# Side-chain substitutions in a minibinder against inositol-1-monophosphatase

A lone phenylalanine on a strand is the only aromatic residue in this site on inositol-1-monophosphatase from Alphaproteobacteria. The site also takes in loops and a helix that mixes aliphatic and charged side chains. The binder is a helical protein of 70 residues. All structures and binding outcomes here come from computation, not experiment.

Target sequence: MTVGLPPSLKVEALIREVAAAEIMPRWKSLSSDEKWEKRPGSVVTAADLAAEKILAQELPALLSNSVVVGEEMIESDPDLLGLLDNDAPVWVLDPVDGTSNFAKGSSDFGVMVALVLKRKTIAGWIFRPVDDDIYTCELGAGSFLNGERLEISPSPRLLADMEGSLGGYLRRKTDLPSNFSRVTSTHCIAVDYCALVIGEIHFAHYRGVRAWDHAAGWLLHSEAGGYNRCLDDSEYLAGKPGQGGILLATDREAWEMLRDPIQNALRAFK

Starting binder: SEAKAKVALLDEVFALVDKGDEDGAVKAIRDAIAKNPKLKKLMKDIAKRPLETLRGTEGTTALAIREALQ

Here is the predicted structure of the unmutated complex.
């Protein structure tokens, strides 16, 4: 039995309208009772909750027998991650990726939606509301920005000439190889995935690979011709990543060049 | 809700295209835009994809949207 994909036009319309109704009116307009910390350093806003609620209500109507899990739903009930093992398609949501940036009035945030079957993403959407840019991908059909096909070009062949995104766990270490001197961070995984597929950065590494942060971006990067694997050389699976986190690069040669320096830096981090 | 209404329009349009009633689809879009001009931007945004990147009846739907916007 083949699982059909929903029309991307319907999914795109829903994401755009949820952002317009629930996210953008609150950007730079949050009252103090519309934001709080779930845990120290972990921010949530009314925009996150409102957007997740509407997407969770409306997405199942677009694909028969599909179910929804979102970041905030899983925070309340971690057992929901088990739905990723089922035969039913699962919508995986991060309605406002980069919530801390959003709460501070930065434009570095995005909406992430993935359709996942047996832990593998089969369709993905990343919407940048401030820029009005929508990134789309379907397994075997490619990646697009606003309907224009994306193709990742090979990075420079010297590590010192590459630009990338690494978490603070590596940027703050004095034993990071000096050839990583051109490393930045937006503090927003959605923005990093967009930057990867339009060629603004050549690589990224993440230790934490939660499904709602990576399921859409993994497919977007892969279908744009990028090369990514977990550091143990396994394929990323939603909610069940391999060892060492995910490393994303422009191609296999670049990935192989990056792997050992990053692995060595992570070992020294311990 | 405005998001729900806009998606419901697309459900109606896809259903008409699926039946081969493309003239009905164009009319439904035009009627909806007349009642809510904000739909025009949404329709323009979702229909701009190159047709070769669309599956099944999405291409026909995009063409109906483009015609309705003329």
């Amino acid at each position: 039995m083949t699982v059909g994909l929903p029309p991307s036009l319907k999914v795109e319309a829903l994401i755009r309208e949820v952002a317009a109704a629930e996210i953008m009116p609150r950007w730079k307009s949050l009252s103090s009772d519309e934001k709080w910390e779930k845990r120290p350093g972990s921010v949530v806003t009314a925009a996150d909750l409102a957007a997740e609620k509407i997407l969770a209500q409306e997405l199942p109507a677009l694909l028969s027998n599909s179910v929804v899990v979102g970041e905030e739903m899983i925070e309340s009930d971690p057992d929901l991650l088990g739905l990723l093992d089922n035969d039913a398609p699962v919508w995986v949501l991060d309605p406002v990726d980069g919530t801390s940036n959003f709460a501070k009035g930065s434009s570095d945030f995005g909406v992430m939606v993935a359709l996942v079957l047996k832990r593998k993403t089969i369709a993905g959407w990343i919407f940048r509301p401030v820029d009005d840019d929508i990134y789309t991908c379907e397994l075997g059909a490619g990646s697009f920005l606003n309907g224009e096909r994306l193709e990742i070009s090979p990075s420079p062949r010297l590590l010192a000439d590459m630009e990338g995104s690494l978490g603070g766990y590596l940027r703050r270490k004095t034993d990071l190889p000096s050839n990583f001197s051109r490393v930045t961070s937006t503090h927003c995984i959605a923005v990093d995935y967009c930057a990867l597929v339009i060629g603004e950065i050549h690589f990224a590494h993440y230790r934490g690979v939660r499904a709602w942060d990576h399921a859409a971006g993994w497919l977007l990067h892969s279908e744009a011709g990028g090369y990514n694997r977990c550091l143990d050389d396994s394929e990323y699976l939603a909610g069940k990543p391999g060892q060492g986190g995910i490393l994303l690069a422009t191609d296999r040669e670049a990935w192989e060049m990056l792997r050992d320096p990053i692995q060595n830096a992570l070992r020294a981090f311990k | 809700s405005e998001a729900k209404a806009k998606v419901a329009l697309l459900d109606e349009v896809f259903a008409l295209v699926d039946k081969g009633d493309e003239d009905g689809a164009v009319k439904a879009i035009r009627d909806a835009i007349a009642k809510n001009p904000k739909l025009k931007k949404l329709m323009k945004d979702i229909a701009k994809r190159p047709l070769e990147t669309l599956r099944g009846t999405e291409g026909t739907t995009a063409l109906a949207i483009r015609e309705a916007l003329q």

Initially, binder helix 1 lies against target K10, L14 and E17, helix 3 meets target R16 and D132, and the following loop reaches target L5, E138 and F144. Each round alters the current lead, the best design so far, and is judged against it.

Round 1. K48->A, in binder helix 3, ranks far lower. The lysine lies close to target R16, a like charge, yet the alanine variant cannot be placed reliably on the target. The contacts do not explain this loss.

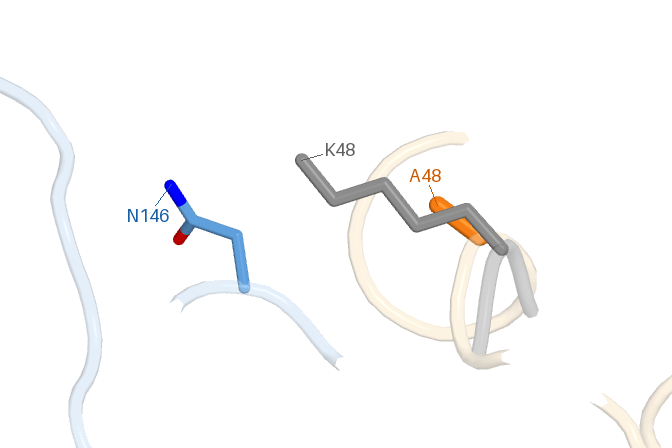
Binder K48->A near target N146, with the old side chain gray, the new one orange and target residues blue. The close-ups each come from a single predicted structure, whose polar contacts are dashed; some don't hold up in repeat predictions, and the text doesn't count them.

Round 2. With T53->A and R55->Y in the binder loop, computed binding drops sharply. In the lead, T53 rests on target F144, while R55 touches target L5, hydrogen-bonds to the P6 backbone and pairs with E138. No dependable binding mode remains, and neither substitution can be blamed separately.

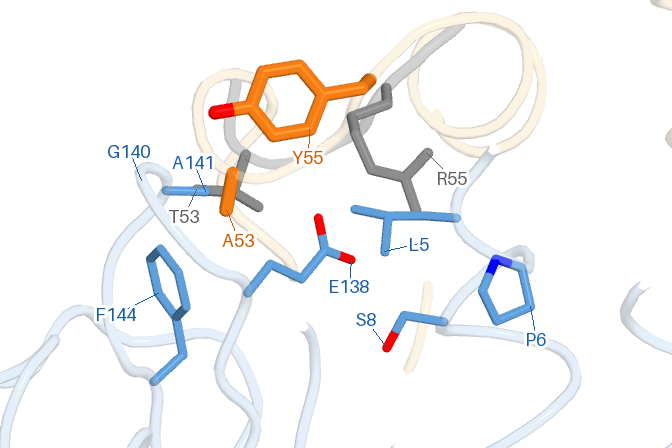
Binder T53->A and R55->Y among target L5, P6, E138 and F144.

Round 3. R55->F alone is much less likely to bind, by the model, and its placement is uncertain. Phenylalanine can supply neither the salt bridge to target E138 nor the hydrogen bond to P6, which suggests that bulk cannot replace arginine's polar tip.

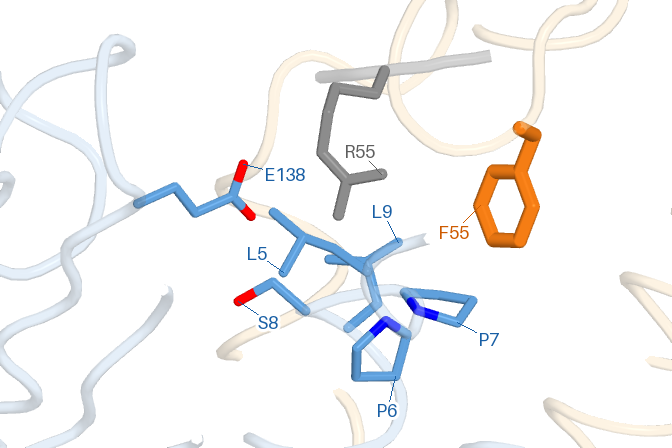
Binder R55->F, overlaid on the earlier pose, beside target L5, P6 and E138.

Round 4. K48->Q ranks lower. Glutamine keeps a long polar side chain without the positive charge near target R16, but no convincing complex forms, for reasons the contacts leave open. The starting design remains the current lead.

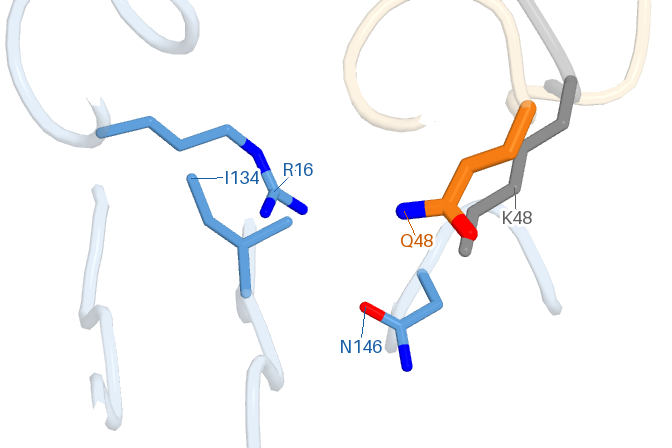
Binder K48->Q with target R16, I134 and N146.

Round 5. L10->Q, in helix 1, is predicted to bind much more tightly. The binder shifts, and position 10 moves from target K10 to A13. Binder K6 trades target E17 for a salt bridge with D132, and binder V7 settles against target R16 and E17. The gain may owe more to this rearrangement than to glutamine's own contact. This variant becomes the current lead.

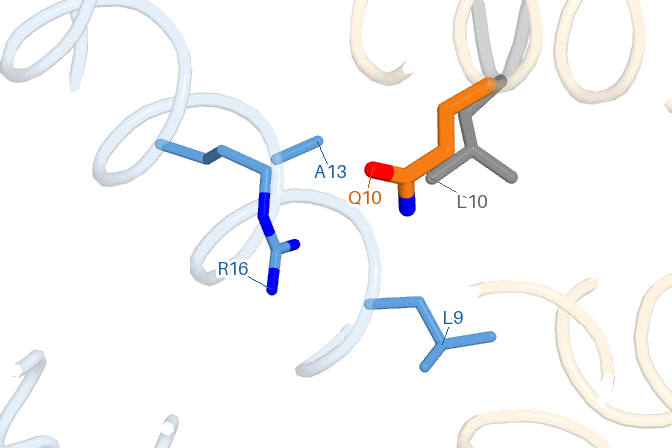
Binder L10->Q near target L9, A13 and R16, with the old binder overlaid on the new pose.

Round 6. K6->D, also in helix 1, sends computed binding far down. The lysine's salt bridge to target D132 disappears, and the aspartate only grazes target A13. Binder V7 also loses its contacts. A restored pairing of binder D11 with target K10 apparently cannot compensate.

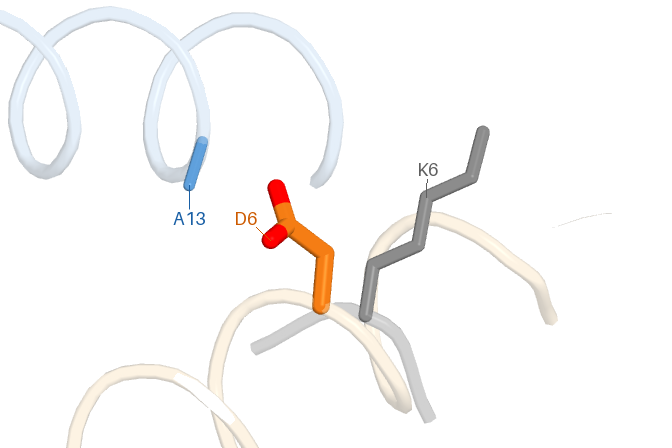
Binder K6->D near target A13, with the old binder overlaid on the new pose.

Round 7. Together, K41->L and L42->P in helix 3 rank far lower. The original residues only brush the target, K41 at D132 and N146 and L42 at R16, yet the variant has no reliable placement. Proline may disrupt the helix, although its effect is not isolated.

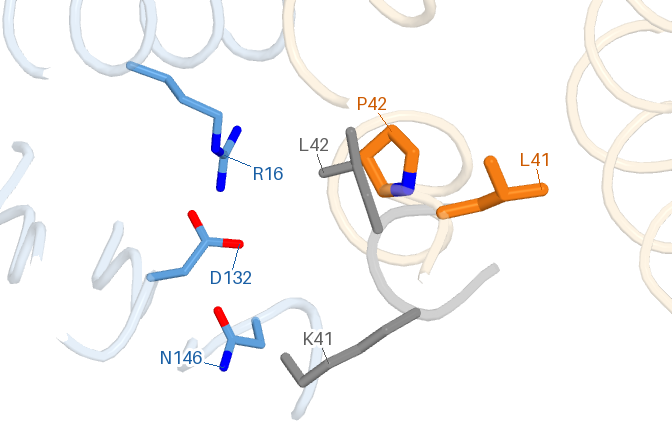
Binder K41->L and L42->P, overlaid on the earlier pose, with target R16, D132 and N146.

Round 8. D11->R, in helix 1, is more likely to bind, by the model. The aspartate sits near target E17, another negative charge, whereas arginine forms a salt bridge with it. Turning repulsion into attraction plausibly explains the gain, and binder R55 also picks up target P7. The substitution is carried forward.

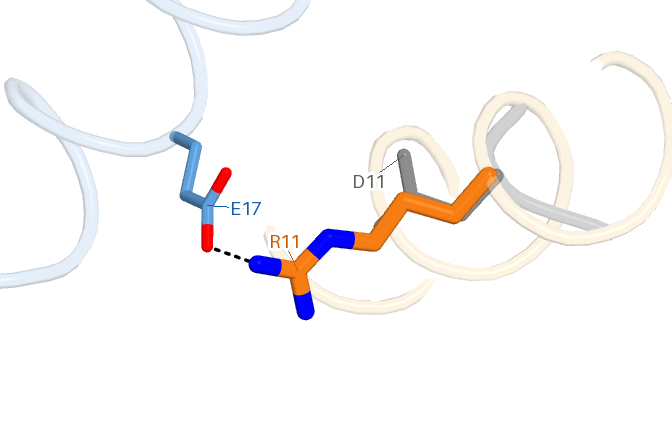
Binder D11->R beside target E17.

Round 9. Computed binding goes up with Q10->L and R49->Y. The restored leucine keeps glutamine's contact with target A13. In the loop, arginine pairs with target E12 and touches G147, whereas tyrosine lies against target L9, F144 and G147. This broader nonpolar contact may outweigh the lost salt bridge and some lost packing by binder T53 and R55, but the credit cannot be divided. Both substitutions enter the current lead.

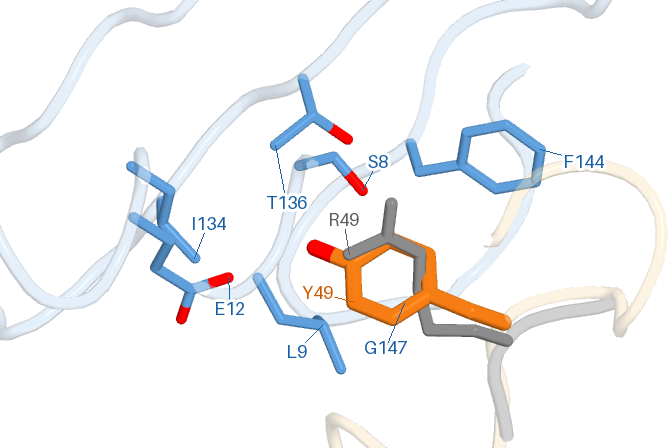
Binder R49->Y among target L9, E12, F144 and G147.

Round 10. K6->T is predicted to bind much more weakly. Lysine bridges to target D132 despite the nearby target R16, while threonine holds no stable contact. The binder shifts and its L10 leaves target A13. As in round 6, the long positive side chain appears to anchor helix 1.

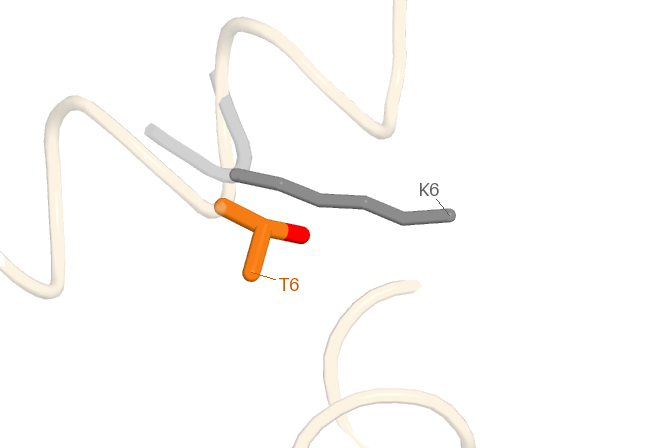
Binder K6->T, with the old binder overlaid on the new pose and no target residue near enough to draw.

Round 11. The loop pair T53->I and R55->L ranks far lower, with no trustworthy complex. T53 only skims the target around F144, whereas R55 contacts target L5 and E138. Losing the arginine's salt bridge is the likelier cause, given round 3.

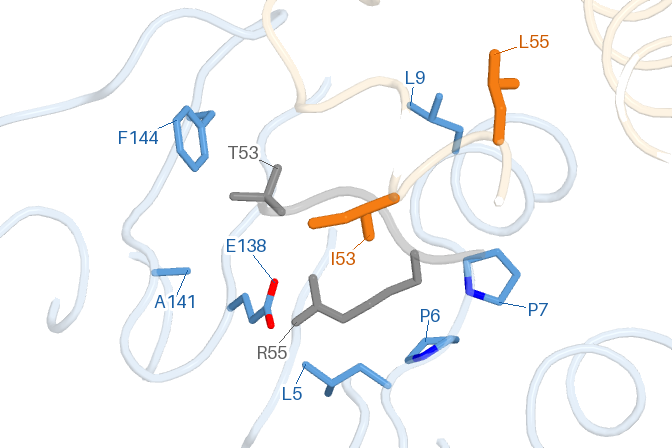
Binder T53->I and R55->L, overlaid on the earlier pose, with target L5, E138 and F144.

Round 12. K48->H with Y49->Q lowers computed binding steeply. In the current lead, K48 lies on target G147 and pairs with E148, but histidine scarcely reaches G147. Glutamine retains only target L9 of tyrosine's three partners. Either the lost salt bridge or the reduced packing could be responsible.

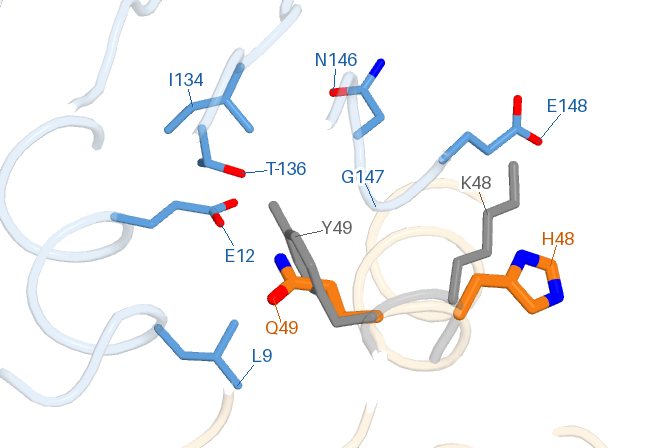
Binder K48->H and Y49->Q near target L9, G147 and E148.

Round 13. D18->A in helix 1 and L42->E in helix 3 make binding far less likely, by the model. Alanine cannot keep the salt bridge to target K10, and glutamate puts a charge where leucine lightly touches target E12 and R16. The variant's placement is uncertain, and the two effects cannot be separated.

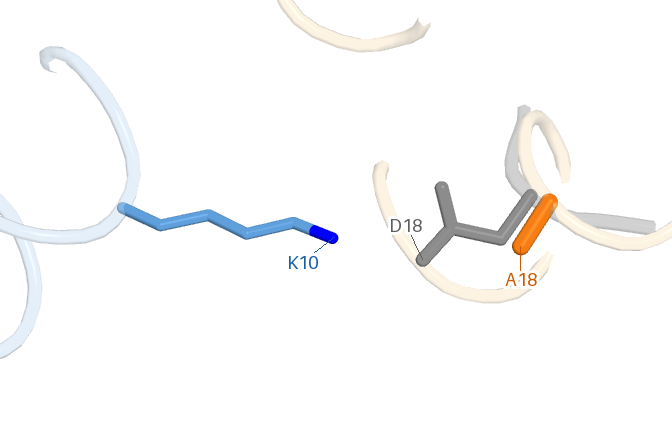
Binder D18->A, overlaid on the earlier pose, beside target K10.

Round 14. The combination of L10->F and R55->Y is predicted to bind far more weakly. Phenylalanine still meets target A13, and tyrosine rests on target L5 and P6, but the salt bridge to target E138 is gone. This fits the other replacements of R55, although the larger residue at position 10 may contribute.

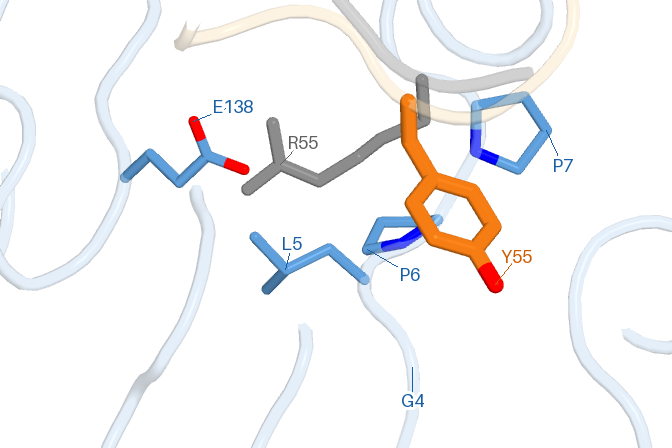
Binder R55->Y with target L5, P6 and E138.

Round 15. Y49->L and L54->F, both in the loop, leave the ranking about the same. Leucine 49 keeps target F144 and G147 but loses L9, which binder position 54 touches before and after. Other sizeable hydrophobic residues thus seem tolerable, at least in this combination. Neither substitution is retained.

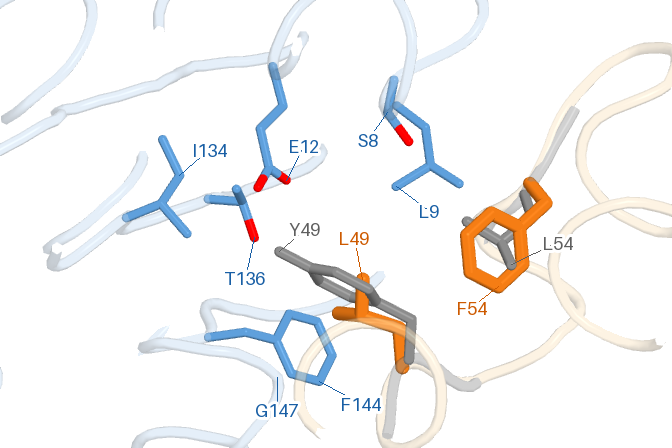
Binder Y49->L and L54->F among target L9, F144 and G147.

Round 16. V7->T in helix 1 with Y49->S in the loop ranks far lower, and the binder finds no well-defined position. Threonine adds a hydroxyl where valine lies against target R16 and E17, and serine is probably too small to span target L9, F144 and G147. Either change may cost nonpolar contact.

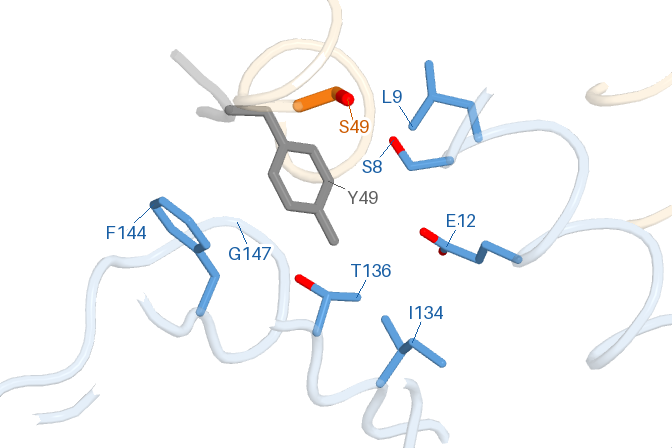
Binder Y49->S, overlaid on the earlier pose, near target L9, F144 and G147.

The best design is that of round 9, which ranks far above the start and has a confidently predicted interface. Because position 10 returns to leucine, it differs from the start only by D11->R and R49->Y.

Final binder: SEAKAKVALLREVFALVDKGDEDGAVKAIRDAIAKNPKLKKLMKDIAKYPLETLRGTEGTTALAIREALQ

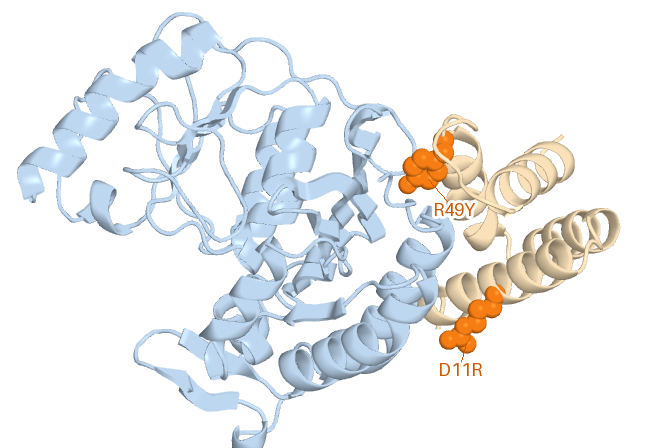
The final complex, with the target pale blue, the binder pale orange and the side chains changed by D11->R and R49->Y as orange spheres.

The predictions favor a nonpolar center held between complementary charges. Binder F14, I46, Y49 and L54 gather around target L9, and binder Y49 and P50 cover target F144. Position 49 appears to need a substantial hydrophobic side chain, either tyrosine or, alongside F54, leucine. Binder V7 and L10 lie along the target helix, while binder E58, never varied, hydrogen-bonds to the backbone of target S8, L9 and K10.

Around this center, the model prefers long positive side chains at binder positions 6, 11, 48 and 55, facing target D132, E17, E148 and E138 respectively, and binder D18 supplies an acid for target K10. The predictions argue against removing these positive charges, particularly by exchanging R55 for a hydrophobic or aromatic residue. On the weaker evidence of paired substitutions, they also disfavor serine or glutamine at binder position 49, threonine at 7, alanine at 18, and proline or glutamate at 42.